The target was a capsid protein from Bacteroidota, or possibly one domain of it. Its binding site combined a helical surface bearing valine, leucine and tyrosine side chains with neighbouring loops and several acidic residues.

Target sequence: MKYIPSIAFEEMSGSAKGVTAAKVKSRKYIRNRGYGGSTRTSYQASVKAVFKQLSQAWKGLTNAQILAWNAAANTAEGRSVLGTKSKISGCNLFMRLNYWVVYCGGSIMTAVPTLSGIEAPADATVVLSSSAMTFQLADIPSDVTNLKLIIQASEPQGNGITRAYSKAAAFGDPLTPVTTAIDIKSDYDEKCGAPSAGYPKVFFRYFYVNTATGEKSGEKMASAVLSA

The binder was a nanobody of 124 residues, with this starting sequence: QVQLVESGGGMVQPGGSLRLSCAASGFFLFFLRPSWVRRAPGKGPEWVSTILRRFGETSYADSVKGRFTISRDNAKNTLYLQMNSLKPEDTALYYCTADSGFDYRPRIEEFEYWGQGTQVTVSS

Predicted structure:
């Protein structure tokens, strides 16, 4: 059975590639940071365990549920959930939607949710200084009840780099959408290490997730340069 | 369905050790803030320890700091509490909890999911 490996790869790659203050030992130190003291290599195993358990949940569905998911997958083609025109299986849809539901702290859905799509976020302004990294949306939807903002970021990049959005990975918790500036520096520095004069650029991807359905919006991009 | 199931309780002499386990199903402790809470006879619930989601920062009540260690195995979706140097005042029903909060010192009213508890008795 196939699932959606790109989400798992992005989570694992971001965790393994994070840069922290101790450059000489940064890879080992980063793997040890962020875990509750029992095992330092468990982050990648944790993501794999999530997909393994989602796959097991799929195998436990009734035939009627499987048929419903397969039918929903046929109609979800080309929607903001997928961003592609290629046909996917009900299992792939199940895994994609449920990953984002559980990512946001919800429980696994066995019934197909009502899929209505989500508009992409508004433009964001990011201000980066030695003491702050603020992320501010220009606007938010009027109803944010089941909506979380996911912000992904690249490690600090050198001045010669003009784009690094493909290197963006998760670094903090899902956020409630607001139009006020959010200081994300603490979470960013913990995962990626602080930007510096030699590596002053950070590239962001951000999107909404519906916490009730697991639908993901289209992605938006932003960048910032460390100010002097 | 969402479930938290504790195990590992029992009777132990003062100074002894126990390890509690909490198996989660239906959701993932990796994405949540799991905690241990205890209820001693004749007392209300007392927060014991919390481990934060993803990156695993831990916190402890002052009464257990240095003696108890919270941990988790995300591959097994299981929370643990290693209890060392146990005292008679540690006698309680120990609950596994989880919620969506972010603070390392949660309040009891914030806990969304509760297990049924496992009894720990420290007696000489």

All structures and outcomes here were computed, so statements about binding describe predicted interface quality that no experiment has checked. Residues are numbered sequentially along each chain, not by an antibody scheme. Each step was compared with the parent sequence, meaning the best design up to that point.

In step 1, tyrosine in place of the binder's Leu32 was predicted to be very harmful. The leucine, in the first binding loop (CDR1), had rested against target Gly105, and the variant could not be placed on the target with confidence. Packing against a glycine means lying close to the backbone, which may have left too little room for a phenol ring.

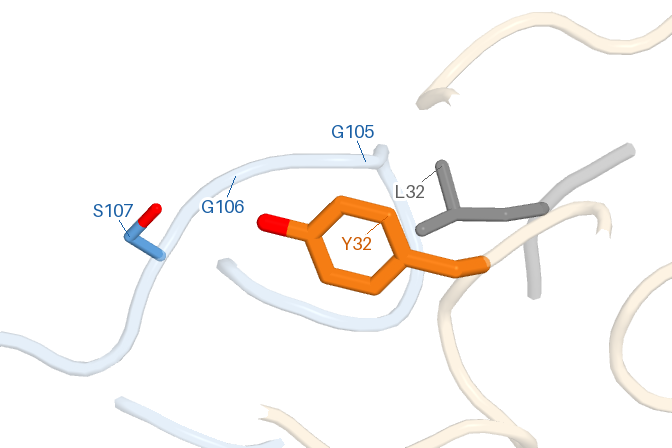
Tyrosine (orange) in place of binder Leu32 (gray), with target Gly105, Gly106 and Ser107 in blue. In every panel, a dashed line is a polar contact in that particular model; a bond that most other predictions lack is treated as absent in the text.

Step 2 put methionine in place of Phe31 in CDR1, a substitution expected to hurt badly. The phenylalanine had sat among target Val50, Tyr99, Val102 and Tyr103, whereas methionine gave no reliable binding arrangement. Both side chains are hydrophobic, so this patch probably also called for the shape and rigidity of a flat ring.

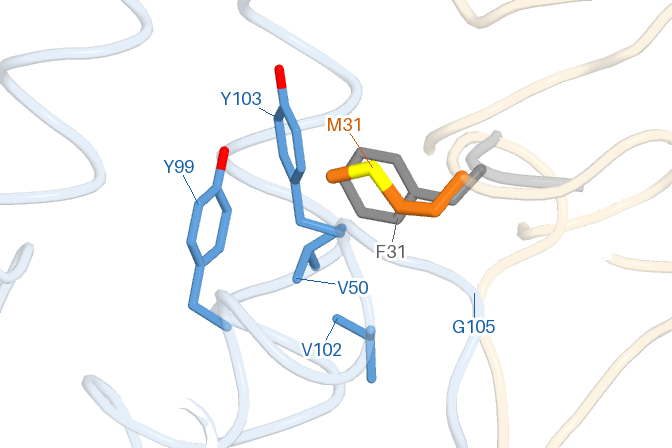
Methionine in place of binder Phe31, with target Val50, Tyr99, Val102 and Tyr103.

Tyrosine in place of Phe28, also in CDR1, was step 3 and was predicted to do severe harm. The original ring had contacted target Val50, Gln53, Leu54, Val102 and Ile108. With tyrosine, the nanobody's position became uncertain. The only addition was a hydroxyl, which is costly to bury without a hydrogen-bond partner and plausibly did not suit these mostly nonpolar surroundings.

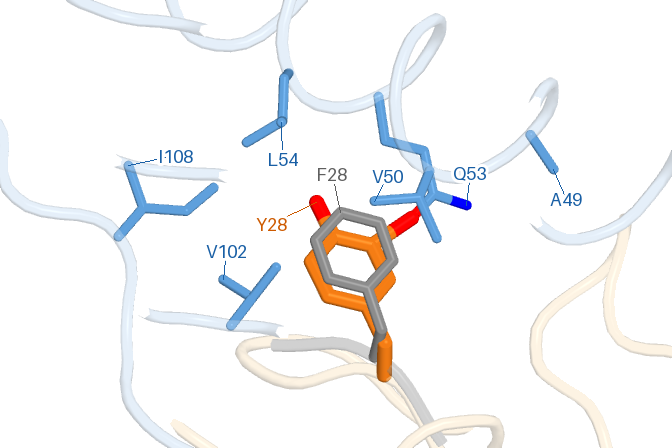
Tyrosine in place of binder Phe28, with target Val50, Gln53, Leu54, Val102 and Ile108.

Step 4 combined tyrosine in place of Phe31 with tyrosine in place of Thr58 in CDR2, and the pair was predicted to be harmless but no improvement. Binder Tyr31 still met target Val50, Val102 and Tyr103, though no longer Tyr99. At position 58, threonine had only grazed target Gly36, while tyrosine lay against target Arg31. The nanobody shifted, and its Arg54 lost a hydrogen bond to target Tyr103. A gain at one position may have offset a loss at the other, but this step could not separate them. Neither substitution was kept.

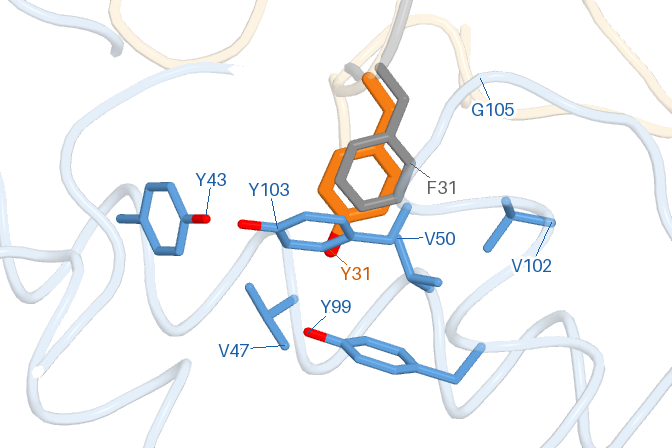
Tyrosine in place of binder Phe31, with target Val50, Tyr99, Val102 and Tyr103.

In step 5, threonine in place of Phe102 in CDR3 was expected to help. The phenylalanine had pressed against target Asp173, whereas threonine only brushed it in a shifted complex. A large hydrophobic ring is a poor neighbour for a carboxylate, and a small polar group probably suited this aspartate better, especially as it also formed salt bridges with binder Arg53 and Arg54. This variant became the parent sequence.

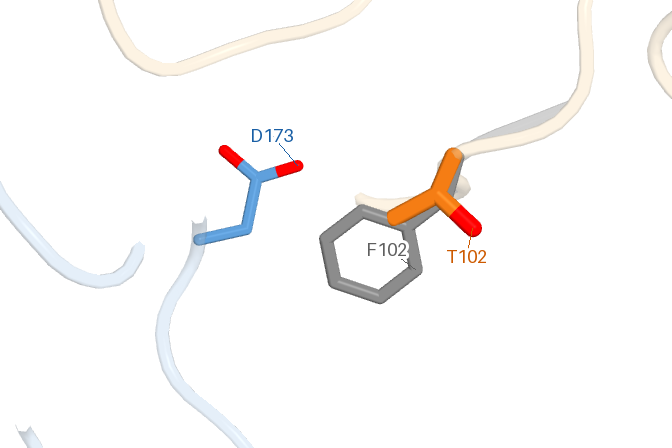
Threonine in place of binder Phe102 beside target Asp173, with the old binder laid onto the new pose.

Aspartate in place of the binder's Phe31, in step 6, was predicted to be strongly harmful. No dependable model of the complex emerged. The substitution removed the ring that had filled the space among target Val50, Tyr99, Val102 and Tyr103, and the likely further cost was stripping water from a charged group to fit it there.

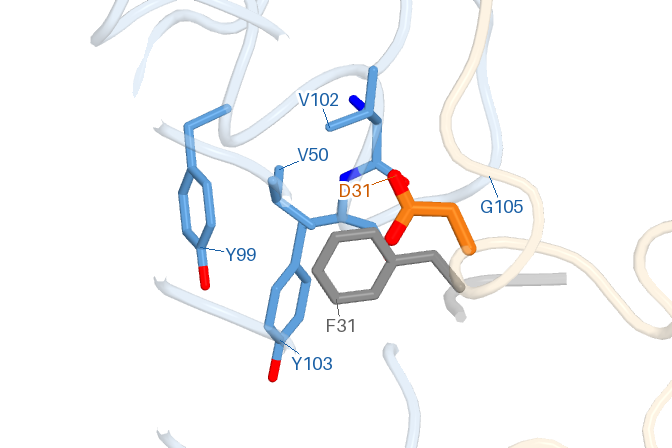
Aspartate in place of binder Phe31, laid onto the earlier design's pose, with target Val50, Tyr99, Val102 and Tyr103.

Step 7 introduced leucine in place of Phe30 in CDR1 and threonine in place of Ser100 in CDR3, which together were predicted to be helpful. Leucine preserved the contacts with target Tyr43 and Ser46. Serine had made only glancing contact with target Cys104 and Gly105, while threonine, with its extra methyl group, settled against Gly105. As the binder moved, its Arg53 gained a hydrogen bond to the backbone of target Tyr103 and contact with Pro174, and its Arg54 left target Tyr103 to lie against Asp187. The benefit could not be assigned to either substitution alone, and both entered the parent sequence.

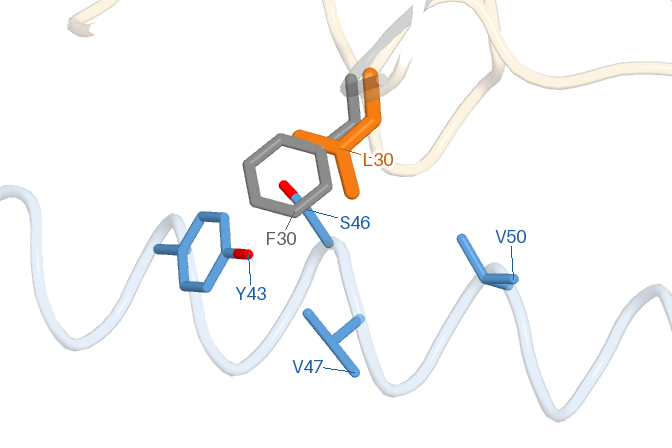
Leucine in place of binder Phe30, with target Tyr43, Ser46, Val47 and Val50.

With phenylalanine in place of Arg53 in CDR2, step 8 was expected to hurt greatly. Arginine had supplied a salt bridge to target Asp173, a hydrogen bond to the Tyr103 backbone and packing against Pro174. Phenylalanine merely leaned on Asp173, and in the altered arrangement binder Phe31 lost touch with target Tyr99. The loss of both positive charge and hydrogen-bond donors was the likely cause.

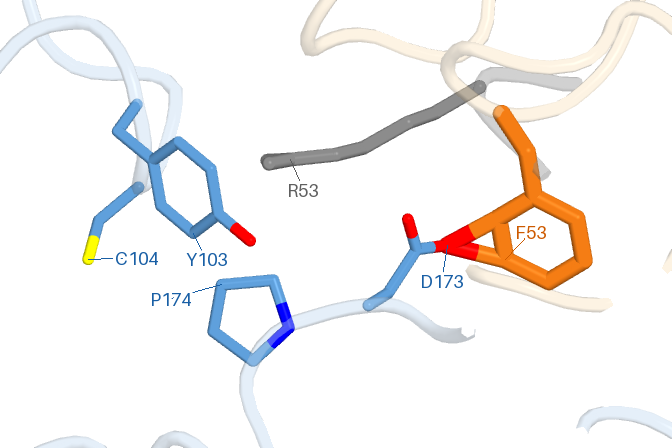
Phenylalanine in place of binder Arg53, with target Tyr103, Cys104, Asp173 and Pro174.

Step 9, glutamine in place of Glu57 in CDR2, was expected neither to help nor to hurt. The binder moved, but neither side chain held a consistent contact with the target, so the negative charge here appeared to matter little. The parent sequence retained glutamate.

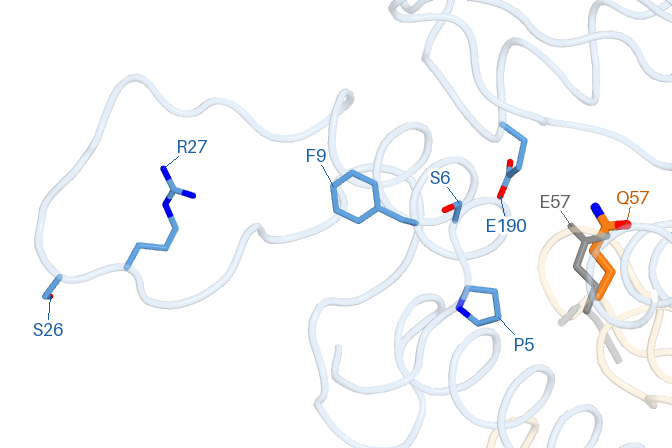
Glutamine in place of binder Glu57, with target residues including Ser26, Arg27 and Glu190.

In step 10, glutamine in place of Tyr104 in CDR3 was predicted to be harmless, with no gain. Although the complex shifted, neither residue engaged the target steadily, which may explain why this aromatic ring was dispensable. The substitution was not carried forward.

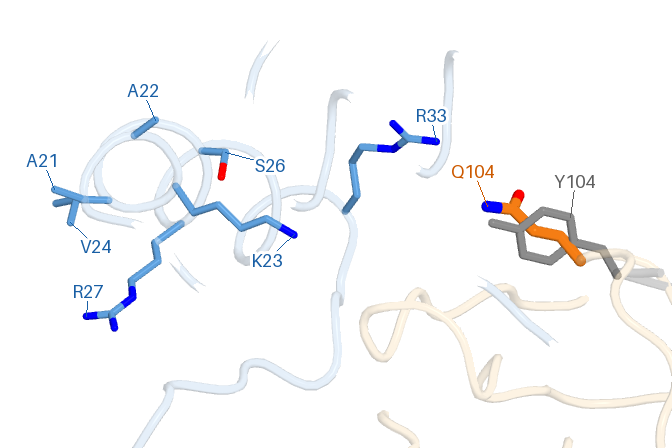
Glutamine in place of binder Tyr104, with target Lys23, Val24, Arg27 and Arg33.

Glutamine in place of Glu112 in CDR3 came in step 11 and was predicted to be helpful. Glutamate had made no lasting target contact, and glutamine only just reached target Gly105. The binder repositioned, however, and its neighbouring Tyr113 gained a hydrogen bond to the Gly105 backbone, while its Arg54 stopped packing against target Asp187. Removing the charge may have let this part of CDR3 sit more comfortably beside the target loop. Gln112 joined the parent sequence.

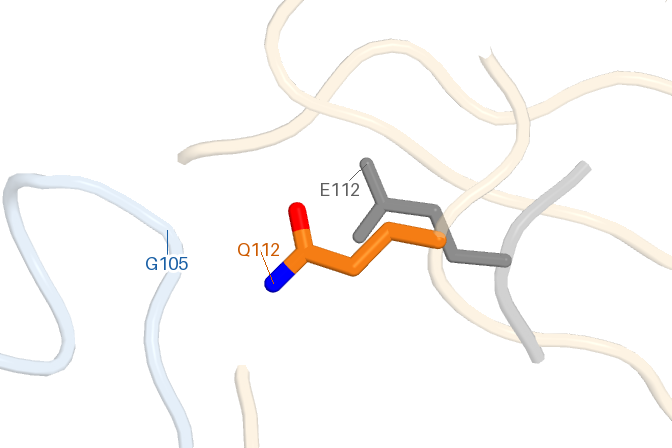
Glutamine in place of binder Glu112, with target Gly105.

Step 12 put glycine in place of the binder's Glu57 and was expected to hurt. Neither residue had a stable partner on the target, but the surrounding contacts rearranged. Binder Arg54 and Phe55 reached target Tyr43, and Arg54 gained a hydrogen bond to the backbone of target Gly172 while losing its salt bridge to Asp187. Binder Arg53 lost its hydrogen bond to target Tyr103 and its contact with Pro174. Since glutamine had been tolerated here, glycine's backbone flexibility was a more plausible cause than the missing charge.

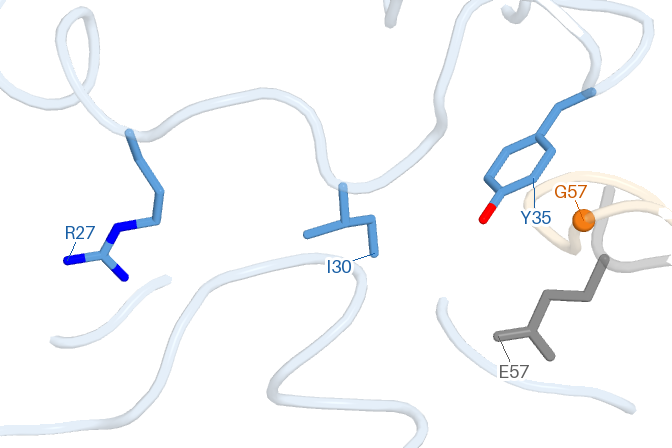
Glycine in place of binder Glu57, with target Arg27, Ile30 and Tyr35.

In step 13, tyrosine in place of the binder's Phe31, this time alone, was predicted to be very harmful. The ring again kept target Val50, Val102 and Tyr103 but lost Tyr99, and the binder's shift cost its Tyr113 the hydrogen bond to target Gly105. The hydroxyl seemed to disturb how the ring was seated. The neutral result in step 4 could have reflected compensation by Tyr58 or the different parent sequence used then.

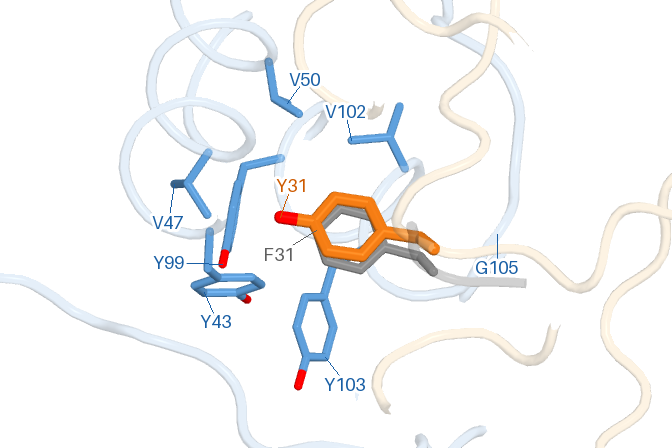
Tyrosine in place of binder Phe31, with target Val50, Tyr99, Val102, Tyr103 and Gly105.

Leucine in place of the binder's Thr102, step 14, was expected to hurt severely. In this parent sequence threonine lay against target Asp173. Leucine did too, but the binder moved and its Tyr113 lost the hydrogen bond to target Gly105. Taken with step 5, this suggested that bulky hydrophobic groups, aromatic or aliphatic, suited the aspartate less well than a small polar one.

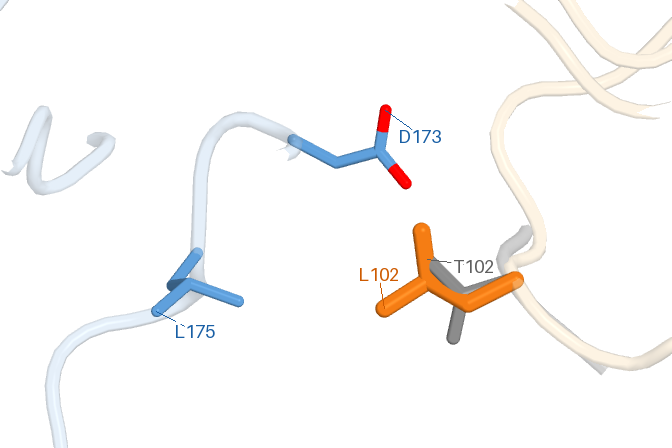
Leucine in place of binder Thr102, with target Asp173 and Leu175.

For step 15, serine in place of the binder's Phe31, the prediction was one of great harm. The variant had no trustworthy placement on the target. Serine was presumably too small and polar to cover target Val50, Tyr99, Val102 and Tyr103 as the phenyl ring had.

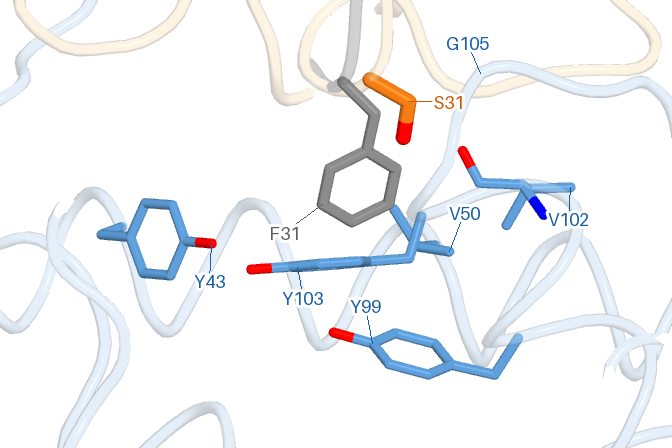
Serine in place of binder Phe31, laid onto the earlier design's pose, with target Val50, Tyr99, Val102 and Tyr103.

In step 16, isoleucine in place of Leu30 in CDR1 was predicted to make little difference. Leucine had been lying against target Tyr43, Ser46 and Val47, while isoleucine, in a shifted complex, only skimmed Tyr43, Ser46 and Val50. The looser contact carried no clear penalty, suggesting that position 30 was less demanding about shape than position 31. Leucine stayed.

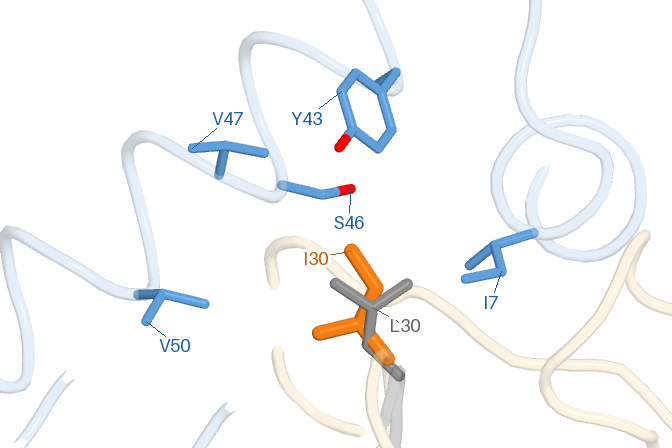
Isoleucine in place of binder Leu30, with target Tyr43, Ser46, Val47 and Val50.

The best design overall was the parent sequence established in step 11. It carried leucine in place of Phe30, threonine in place of Ser100, threonine in place of Phe102 and glutamine in place of Glu112. It ranked far above the start, and its interface was predicted with confidence.

Final sequence: QVQLVESGGGMVQPGGSLRLSCAASGFFLLFLRPSWVRRAPGKGPEWVSTILRRFGETSYADSVKGRFTISRDNAKNTLYLQMNSLKPEDTALYYCTADTGTDYRPRIEEFQYWGQGTQVTVSS

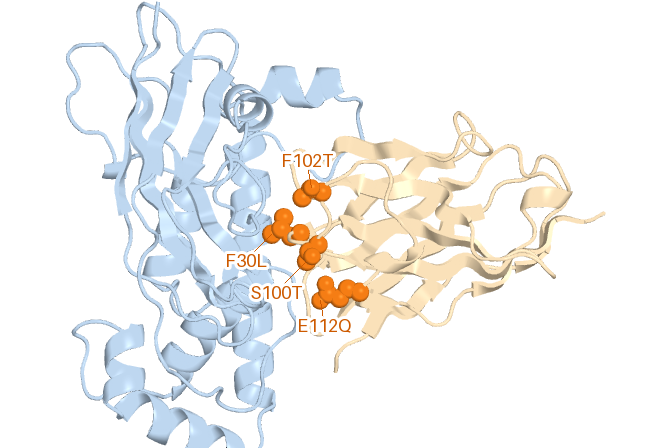
The whole final complex, with the target in pale blue, the binder in pale orange and the side chains that differ from the start as orange spheres.

Against this target, the predictions favored a hydrophobic CDR1, with phenylalanine at binder positions 28 and 31 covering the patch around target Val50 and Val102, and leucine at position 32 against target Gly105. Position 30 accepted either leucine or isoleucine. Along the target loop from Gly105 to Ile108, binder Gly26 and Tyr113 made hydrogen bonds to the backbone. Neutral glutamine was preferred to glutamate at position 112, and Thr100 added packing on the same loop, although it was tested only together with Leu30.

On the acidic side of the site, the predictions favored arginine at binder position 53 and a small polar threonine at 102, both beside target Asp173. Binder Arg54 formed salt bridges with target Asp173 and Asp187, and binder Phe55 lay against target Asp187, Glu190 and Lys191, though neither position was varied. The changes to avoid, by these predictions, were tyrosine at 28 or 32, polar, charged or flexible replacements for Phe31, loss of the arginine at 53, bulky hydrophobic residues at 102, and glycine at 57.